# Shaping a minibinder's interface with a halobacterial HTH domain protein

The target was an HTH domain protein from Halobacteria.

Target sequence: MRTVRDDEGNRYLLLKRSAESSRVRDPETGEERHVENDALSPVEGESPLETAARGVPPNVRRVVTVAHDDRSLGLLAEIADRGPVGVRTLLDAYDLCESDLHGLLAEFRAAALIEEARVAGERGYAATEETVAALSVLRD

Starting binder sequence: PSKREKARKLIKLVEEDPEVRKYVKIAAEEFQDMKGLSHLDVDEVIKDEDNMAGLVGYMMGNIHNVERFMKKVIKILRQ

The two are predicted to dock like this:
Amino acid sequence: MRTVRDDEGNRYLLLKRSAESSRVRDPETGEERHVENDALSPVEGESPLETAARGVPPNVRRVVTVAHDDRSLGLLAEIADRGPVGVRTLLDAYDLCESDLHGLLAEFRAAALIEEARVAGERGYAATEETVAALSVLRD
Amino acid sequence: PSKREKARKLIKLVEEDPEVRKYVKIAAEEFQDMKGLSHLDVDEVIKDEDNMAGLVGYMMGNIHNVERFMKKVIKILRQ
Repeated sequence: MRTVRDDEGNRYLLLKRSAESSRVRDPETGEERHVENDALSPVEGESPLETAARGVPPNVRRVVTVAHDDRSLGLLAEIADRGPVGVRTLLDAYDLCESDLHGLLAEFRAAALIEEARVAGERGYAATEETVAALSVLRD
Repeated sequence: PSKREKARKLIKLVEEDPEVRKYVKIAAEEFQDMKGLSHLDVDEVIKDEDNMAGLVGYMMGNIHNVERFMKKVIKILRQ
């Protein structure tokens, strides 16, 4: 199975290639259709599993891949629920060492899951709107 | 390679690649906050070999989700 794209850049899973057309699946809708081979191009650097993951909204994908264990997911959820929240408050409330906390905060920031906020004049964090929406989906 | 050698490579990459600069600055800001150094200009920290050697050590031990950090940065750290 391979990733292909059409002339508009939409990506599909190649299910079956025939002589003149191919059956493809849209990862976002799950719909299958036949497309002429001349209208399809192979995609380099993306596995079919990465393409299948496109059926999950990008914000949800970022949450589940970055916050990949209970502690990191719990921290993200607490920042979303309590935010804006200061770094000292997080350190005092949870059994996290300072270096681990700041490592997680860096990862969450790099993935646009949280953003810097001021809390009583000190550095703190709040979840981005995309993250709140993603957590709402996952909790539903 | 030593932390100092990795730091020199990373400084050069930060100068050359704006996306690397973005992610390295995020890591640097968290490192500075942890160390009580938030008063220092992050743009000067990421040019300084001594500070960057410390940052390299920090990133090697505390940045675990490598898919989200630039592949070029991770390549330097994991040599």

All structures described here were computed, and the binding outcomes were predictions drawn from those models, not measurements.

## Helix 4 and its surroundings

Trial 1 made Y23I+Y58F+F69S, and the binder ended up with better predicted binding. On binder helix 4, Y58 had hydrogen-bonded to the backbone of target G103, whereas F58, lacking the hydroxyl, packed against target H102. I23 kept the tyrosine's contact with target A110, which position 69 only grazed before and after. Nearby, binder I63 settled against target G103, and binder N65 gained a hydrogen bond to target E107. No single mutation could take the credit, and all three were carried forward as the current lead.

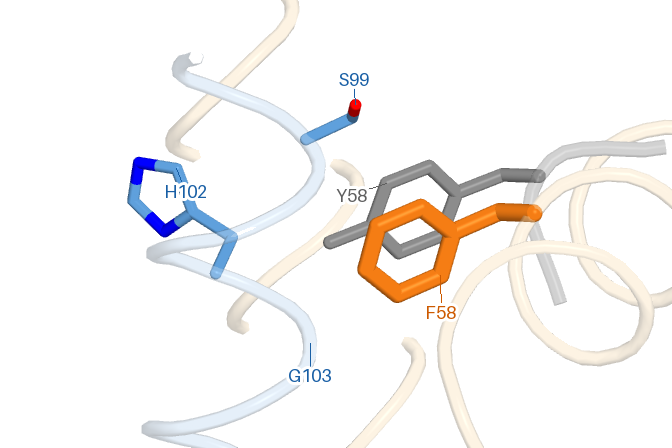
Y58F beside target S99, H102 and G103, with the old side chain in gray, the new one in orange and target residues in blue. Here and below, any dashes link polar atoms that lie close in one sampled model; the text goes by what most predictions agree on, which may be fewer bonds.

With N65L+S69H+I74A in trial 2, the modelled complex seemed about as tightly bound as the current lead. L65 gave up the asparagine's hydrogen bonds to target E107 and packed against target A106 and E107. The larger H69 reached target A110 and A111, while position 74 had no lasting contact in either form. New packing may have offset the lost polar contacts, and the mutations were not kept.

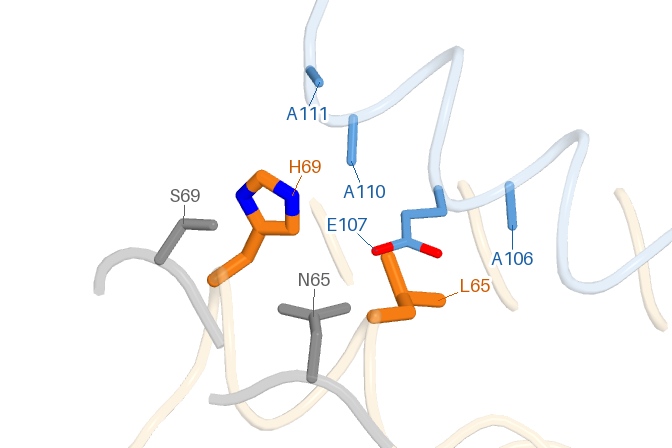
N65L+S69H near target A106, E107, A110 and A111, with the old binder laid onto the new pose.

## Helix 2 and its neighbours

The interface after E30W+M34Q+H64R, in trial 3, was predicted to be far less stable. In the current lead, E30 had formed a salt bridge with target R109 and hydrogen bonds with target H102 and Y125. M34 had lain across target E98, S99 and H102, and the backbone of H64 had bonded to target E107. The variant could not be placed reliably, so its contacts were unknown. Trading a well-paired carboxylate for a bulky indole was a plausible cause, though it was not tested alone.

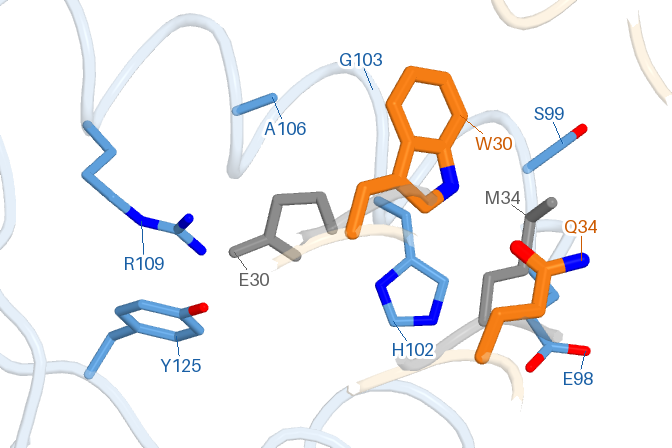
E30W+M34Q with target E98, S99, H102, R109 and Y125.

When I26Y was introduced into the current lead in trial 4, predicted binding was greatly weakened. I26 had nestled against target A106 and R109, and this mutation alone left the binder without a credible pose. The space against that target helix probably suited a compact aliphatic side chain and could not accommodate a long, rigid ring.

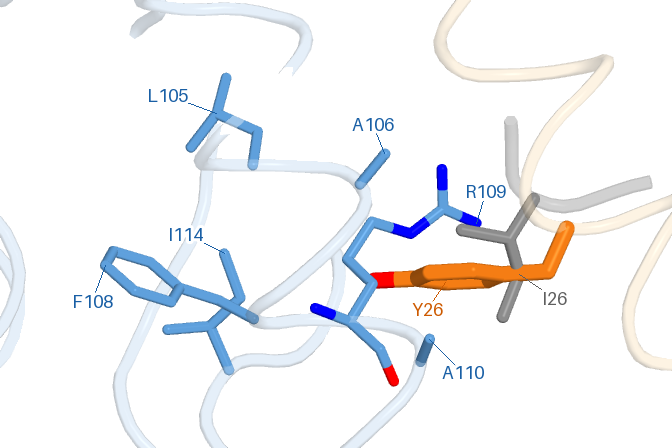
I26Y laid onto the earlier design's pose, near target L105, A106, R109 and A110.

As for M34I+N65Q+S69A in trial 5, the binder ended up binding far worse in the prediction. No dependable arrangement of the complex emerged. A shorter, branched isoleucine may have failed to follow methionine across target E98, S99 and H102, while glutamine's extra carbon may have displaced the amide that had bonded to target E107. S69 had only skimmed target A110, but the three effects could not be separated.

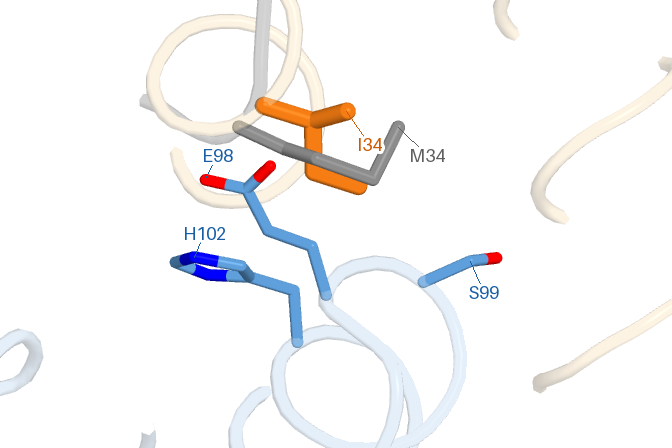
M34I beside target E98, S99 and H102.

## The rim of the interface

With M70N in trial 6, the computed complex seemed about as tightly bound as before. M70, in the loop after binder helix 4, had leaned on target E107, and the smaller, polar asparagine made no persistent contact. Packing on target A110 passed from binder I23 to I26. The loop contact appeared dispensable, and the current lead stayed as it was.

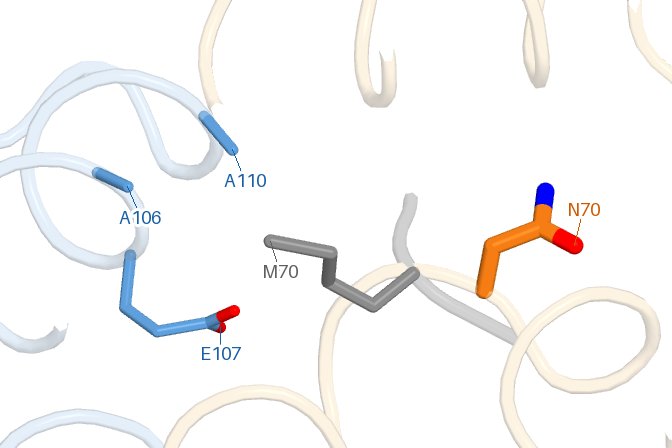
M70N near target A106, E107 and A110.

After D33F+N65R+E67L in trial 7, the modelled interface was plausibly less stable. F33 extended the aspartate's contact with target H102 to target V87 and R123. However, R65 lost the asparagine's hold on target V66 and E107, and L67 no longer reached target V66. The binder shifted, and its E30 stopped packing against target H102 and L105. A local gain in packing apparently did not repay the losses elsewhere.

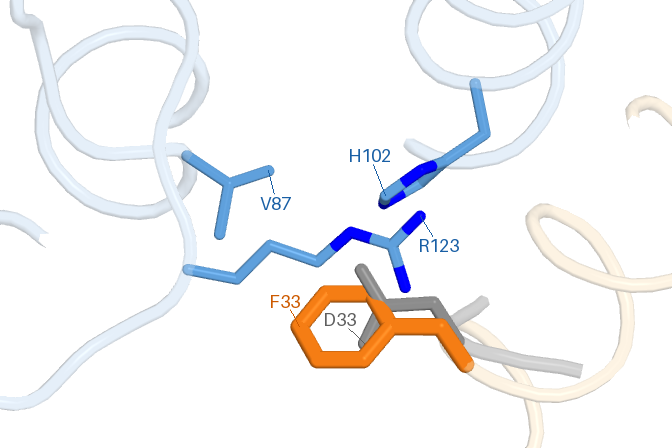
D33F with target V87, H102 and R123.

## The patch around target G103 and the scaffold behind it

When A27W+N51F+N65L was introduced in trial 8, predicted binding to the target improved. A27 had scarcely reached target A106, but W27 covered both target G103 and A106. L65 exchanged hydrogen bonds for packing against target G103, L104 and E107, while position 51 stayed out of steady contact. Glycine and alanine leave a shallow hollow on a helix, which large nonpolar side chains can fill. N65L had brought no net gain in trial 2, hinting that W27 mattered, although the accompanying mutations differed. All three entered the current lead.

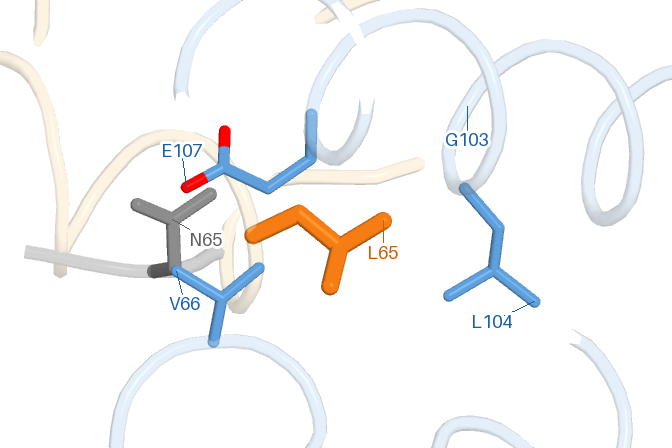
N65L beside target V66, G103, L104 and E107.

As for I74A alone in trial 9, the binder ended up with better computed binding. Neither isoleucine nor alanine at this helix 5 position held a contact with the target, but binder W27 now also touched target E107. A smaller side chain might have let the binder's helices settle differently, though the contacts did not really explain the result. I74A, previously part of the neutral trial 2, was carried forward.

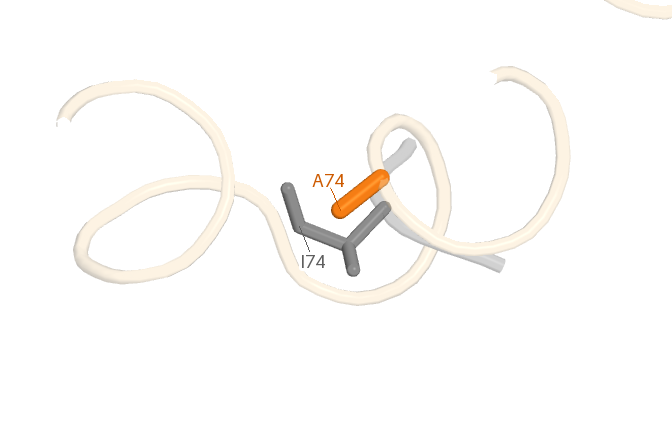
I74A, with no target residue close enough to be drawn.

## The charged contacts

With E30K+L65F+R68E in trial 10, the predicted complex seemed far more loosely bound. E30 had paired with target R109 and R123, so a lysine there would have faced like charges. L65 had fitted against target G103, L104 and E107, and R68 had bonded to the backbone of target T65 while resting on target H68. With no trustworthy pose for the variant, either charge reversal or the bulkier ring could have contributed.

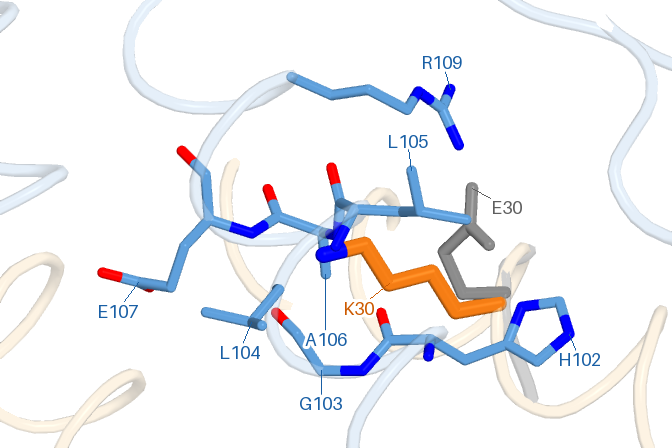
E30K laid onto the earlier design's pose, near target H102, L105, A106 and R109.

The interface after E29N+M34V+R68K, in trial 11, was expected to be less stable. N29 removed a negative charge near target E116, but replaced a salt bridge to target R109 with hydrogen bonds to target R109 and R123. V34 still touched target H102 yet fell short of target E98 and S99. K68 preserved the arginine's contacts and added a hydrogen bond to target H68. The added polar contacts seemingly did not compensate for the lost ion pair and methionine's reach.

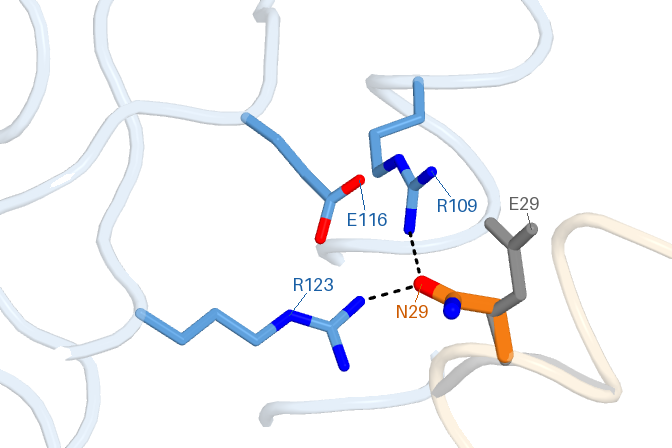
E29N among target R109, E116 and R123.

## The aromatic contacts

When W27Y was introduced into the current lead in trial 12, modelled binding was weakened. Tryptophan had spanned target G103, A106 and E107, while tyrosine reached only A106. On helix 4, binder N62 and S69 also lost their hydrogen bonds to target S99 and E107, respectively. This single mutation suggested that the breadth of the indole mattered, beyond simply having an aromatic ring.

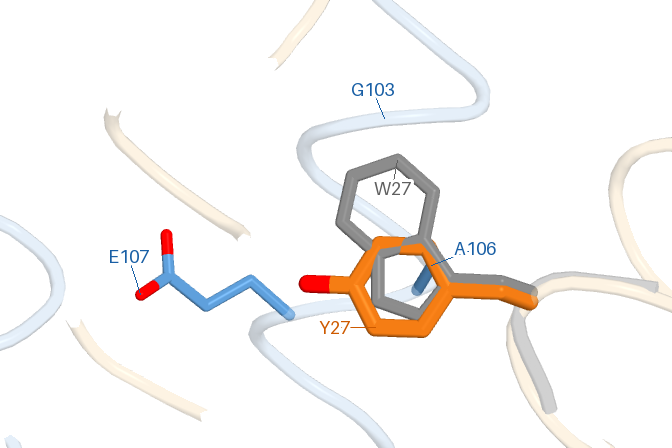
W27Y against target G103, A106 and E107.

As for W27H+D33N+S69Y in trial 13, the binder ended up with far worse predicted binding. H27 touched target A106 and bonded to target E107, but no longer covered target G103. N33 bonded to target R123 while leaving target H102, and Y69 kept a bond to target E107 and added packing on target A110. Elsewhere, binder I26 came away from target A106 and A110, and binder E30 lost its salt bridge to target R123. This wider loosening along helix 2 may have accounted for the size of the drop.

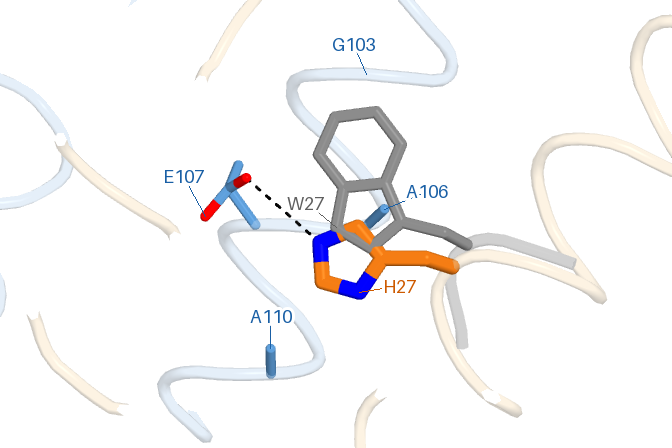
W27H with target G103, A106, E107 and A110.

With F58Q in trial 14, the modelled complex seemed more loosely bound. F58 had lain over target S99, H102 and G103. Glutamine engaged only S99, bonding to its side chain and backbone, while binder N62 lost its own bond to that side chain. A broad nonpolar face appeared to serve this spot better than an amide competing for a neighbour's partner.

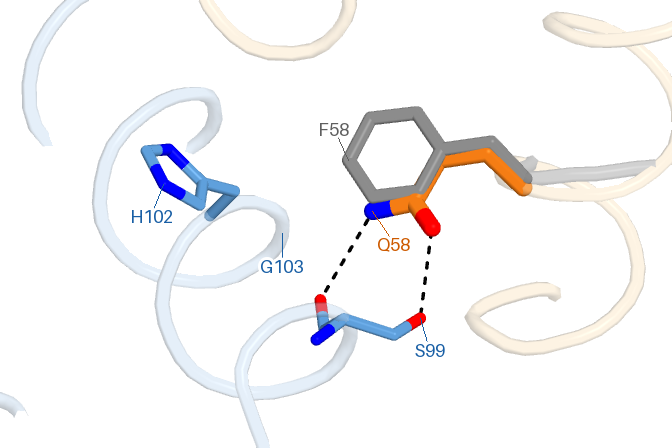
F58Q beside target S99, H102 and G103.

## Along the target helix from S99 to A110

The interface after I23M+W27K+N62H, in trial 15, was computed to be far less stable. I23 had by then only brushed target A110, whereas W27 had covered the patch around target G103, and N62 had hydrogen-bonded to target S99. The variant found no convincing placement. A thin, charged lysine was unlikely to replace the indole's flat surface, and histidine may have fitted poorly beside S99, but neither effect was isolated.

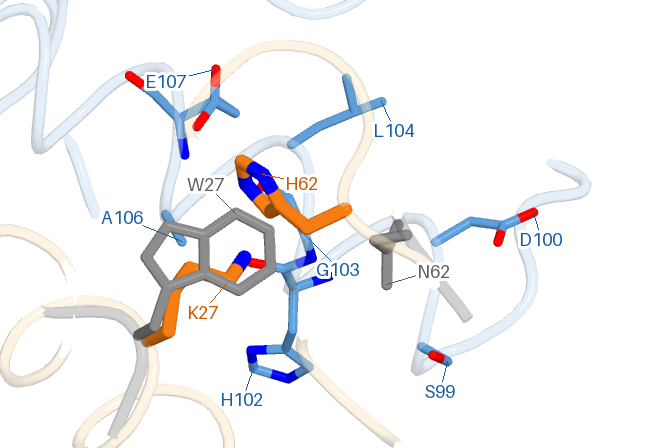
W27K+N62H laid onto the earlier design's pose, near target S99, G103, A106 and E107.

When E30K was introduced alone in trial 16, predicted binding was severely weakened. The glutamate had bridged to target R109 and R123 and hydrogen-bonded to target H102 and Y125, and the lysine variant had no reliable bound pose. Lysine presumably broke that network and repelled the arginines. This mutation would have been enough to explain trial 10, which therefore said little about L65F or R68E.

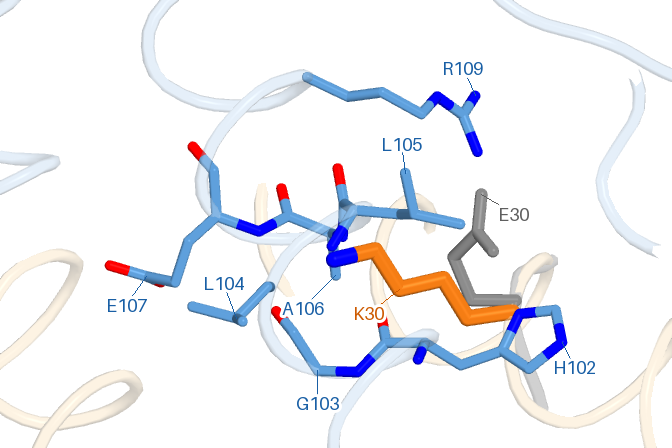
E30K laid onto the earlier design's pose, alongside target H102, A106 and R109.

As for I26E+E30D+L65H in trial 17, the binder ended up binding far worse in the prediction. Its position on the target was too uncertain to assign contacts. E26 put a charge where isoleucine had packed against target A106, R109 and A110, and H65 put a polar ring where leucine had met target G103, L104 and E107. D30 kept the negative charge but, being a carbon shorter, may have missed the glutamate's partners. Any of these could have contributed.

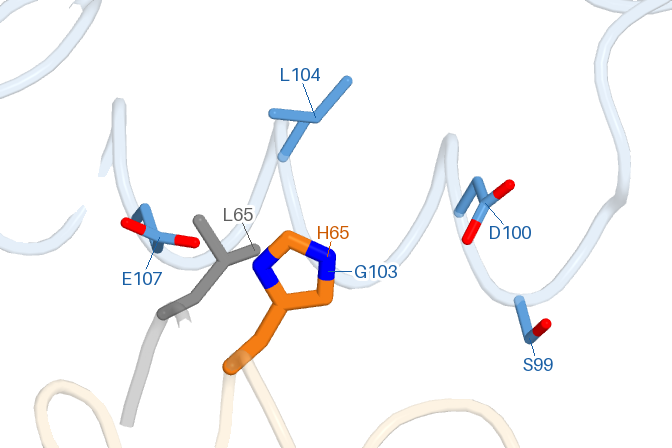
L65H near target S99, G103, L104 and E107.

## The interface as a whole

The best design was the one from trial 9, which carried Y23I+A27W+N51F+Y58F+N65L+F69S+I74A. It was predicted to bind far better than the starting binder, and its interface was modelled with confidence.

Final binder sequence: PSKREKARKLIKLVEEDPEVRKIVKIWAEEFQDMKGLSHLDVDEVIKDEDFMAGLVGFMMGNIHLVERSMKKVAKILRQ

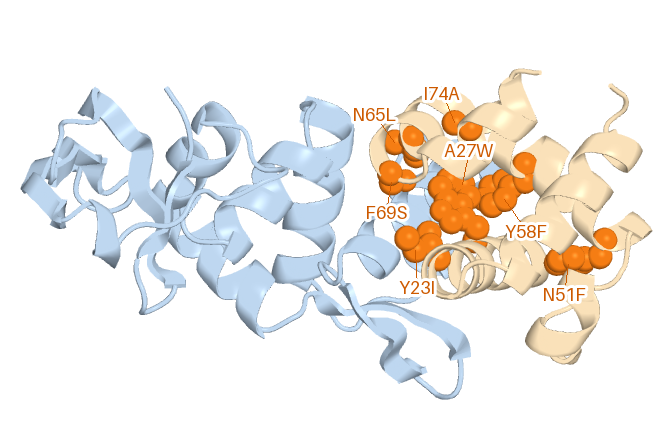
The whole final complex, with the target in pale blue, the binder in pale orange and side chains that differ from the start as orange spheres.

The predictions favored a binder whose helices 2 and 4 combined a charged anchor with nonpolar cover of the target helix from E98 to A110. The anchor was glutamate at binder position 30, engaging target H102, R109, R123 and Y125, with binder E29 also pairing with R109. The cover came from compact isoleucine at 26, broad tryptophan at 27 and phenylalanine at 58, each supported by a single-mutation comparison. A long, flexible methionine at 34 and leucine at 65 completed it, though their evidence came only from combined mutations. Binder N62, R68 and S69 supplied hydrogen bonds to target S99, T65 and E107, respectively, and alanine was preferred to isoleucine at 74, outside the contact surface.

The predictions argued against a positive charge at binder position 30, a bulky ring at 26, a smaller ring at 27 and a polar amide at 58. On this target, they gave no advantage to variants that gained hydrogen bonds while surrendering packing around S99, G103 and A106.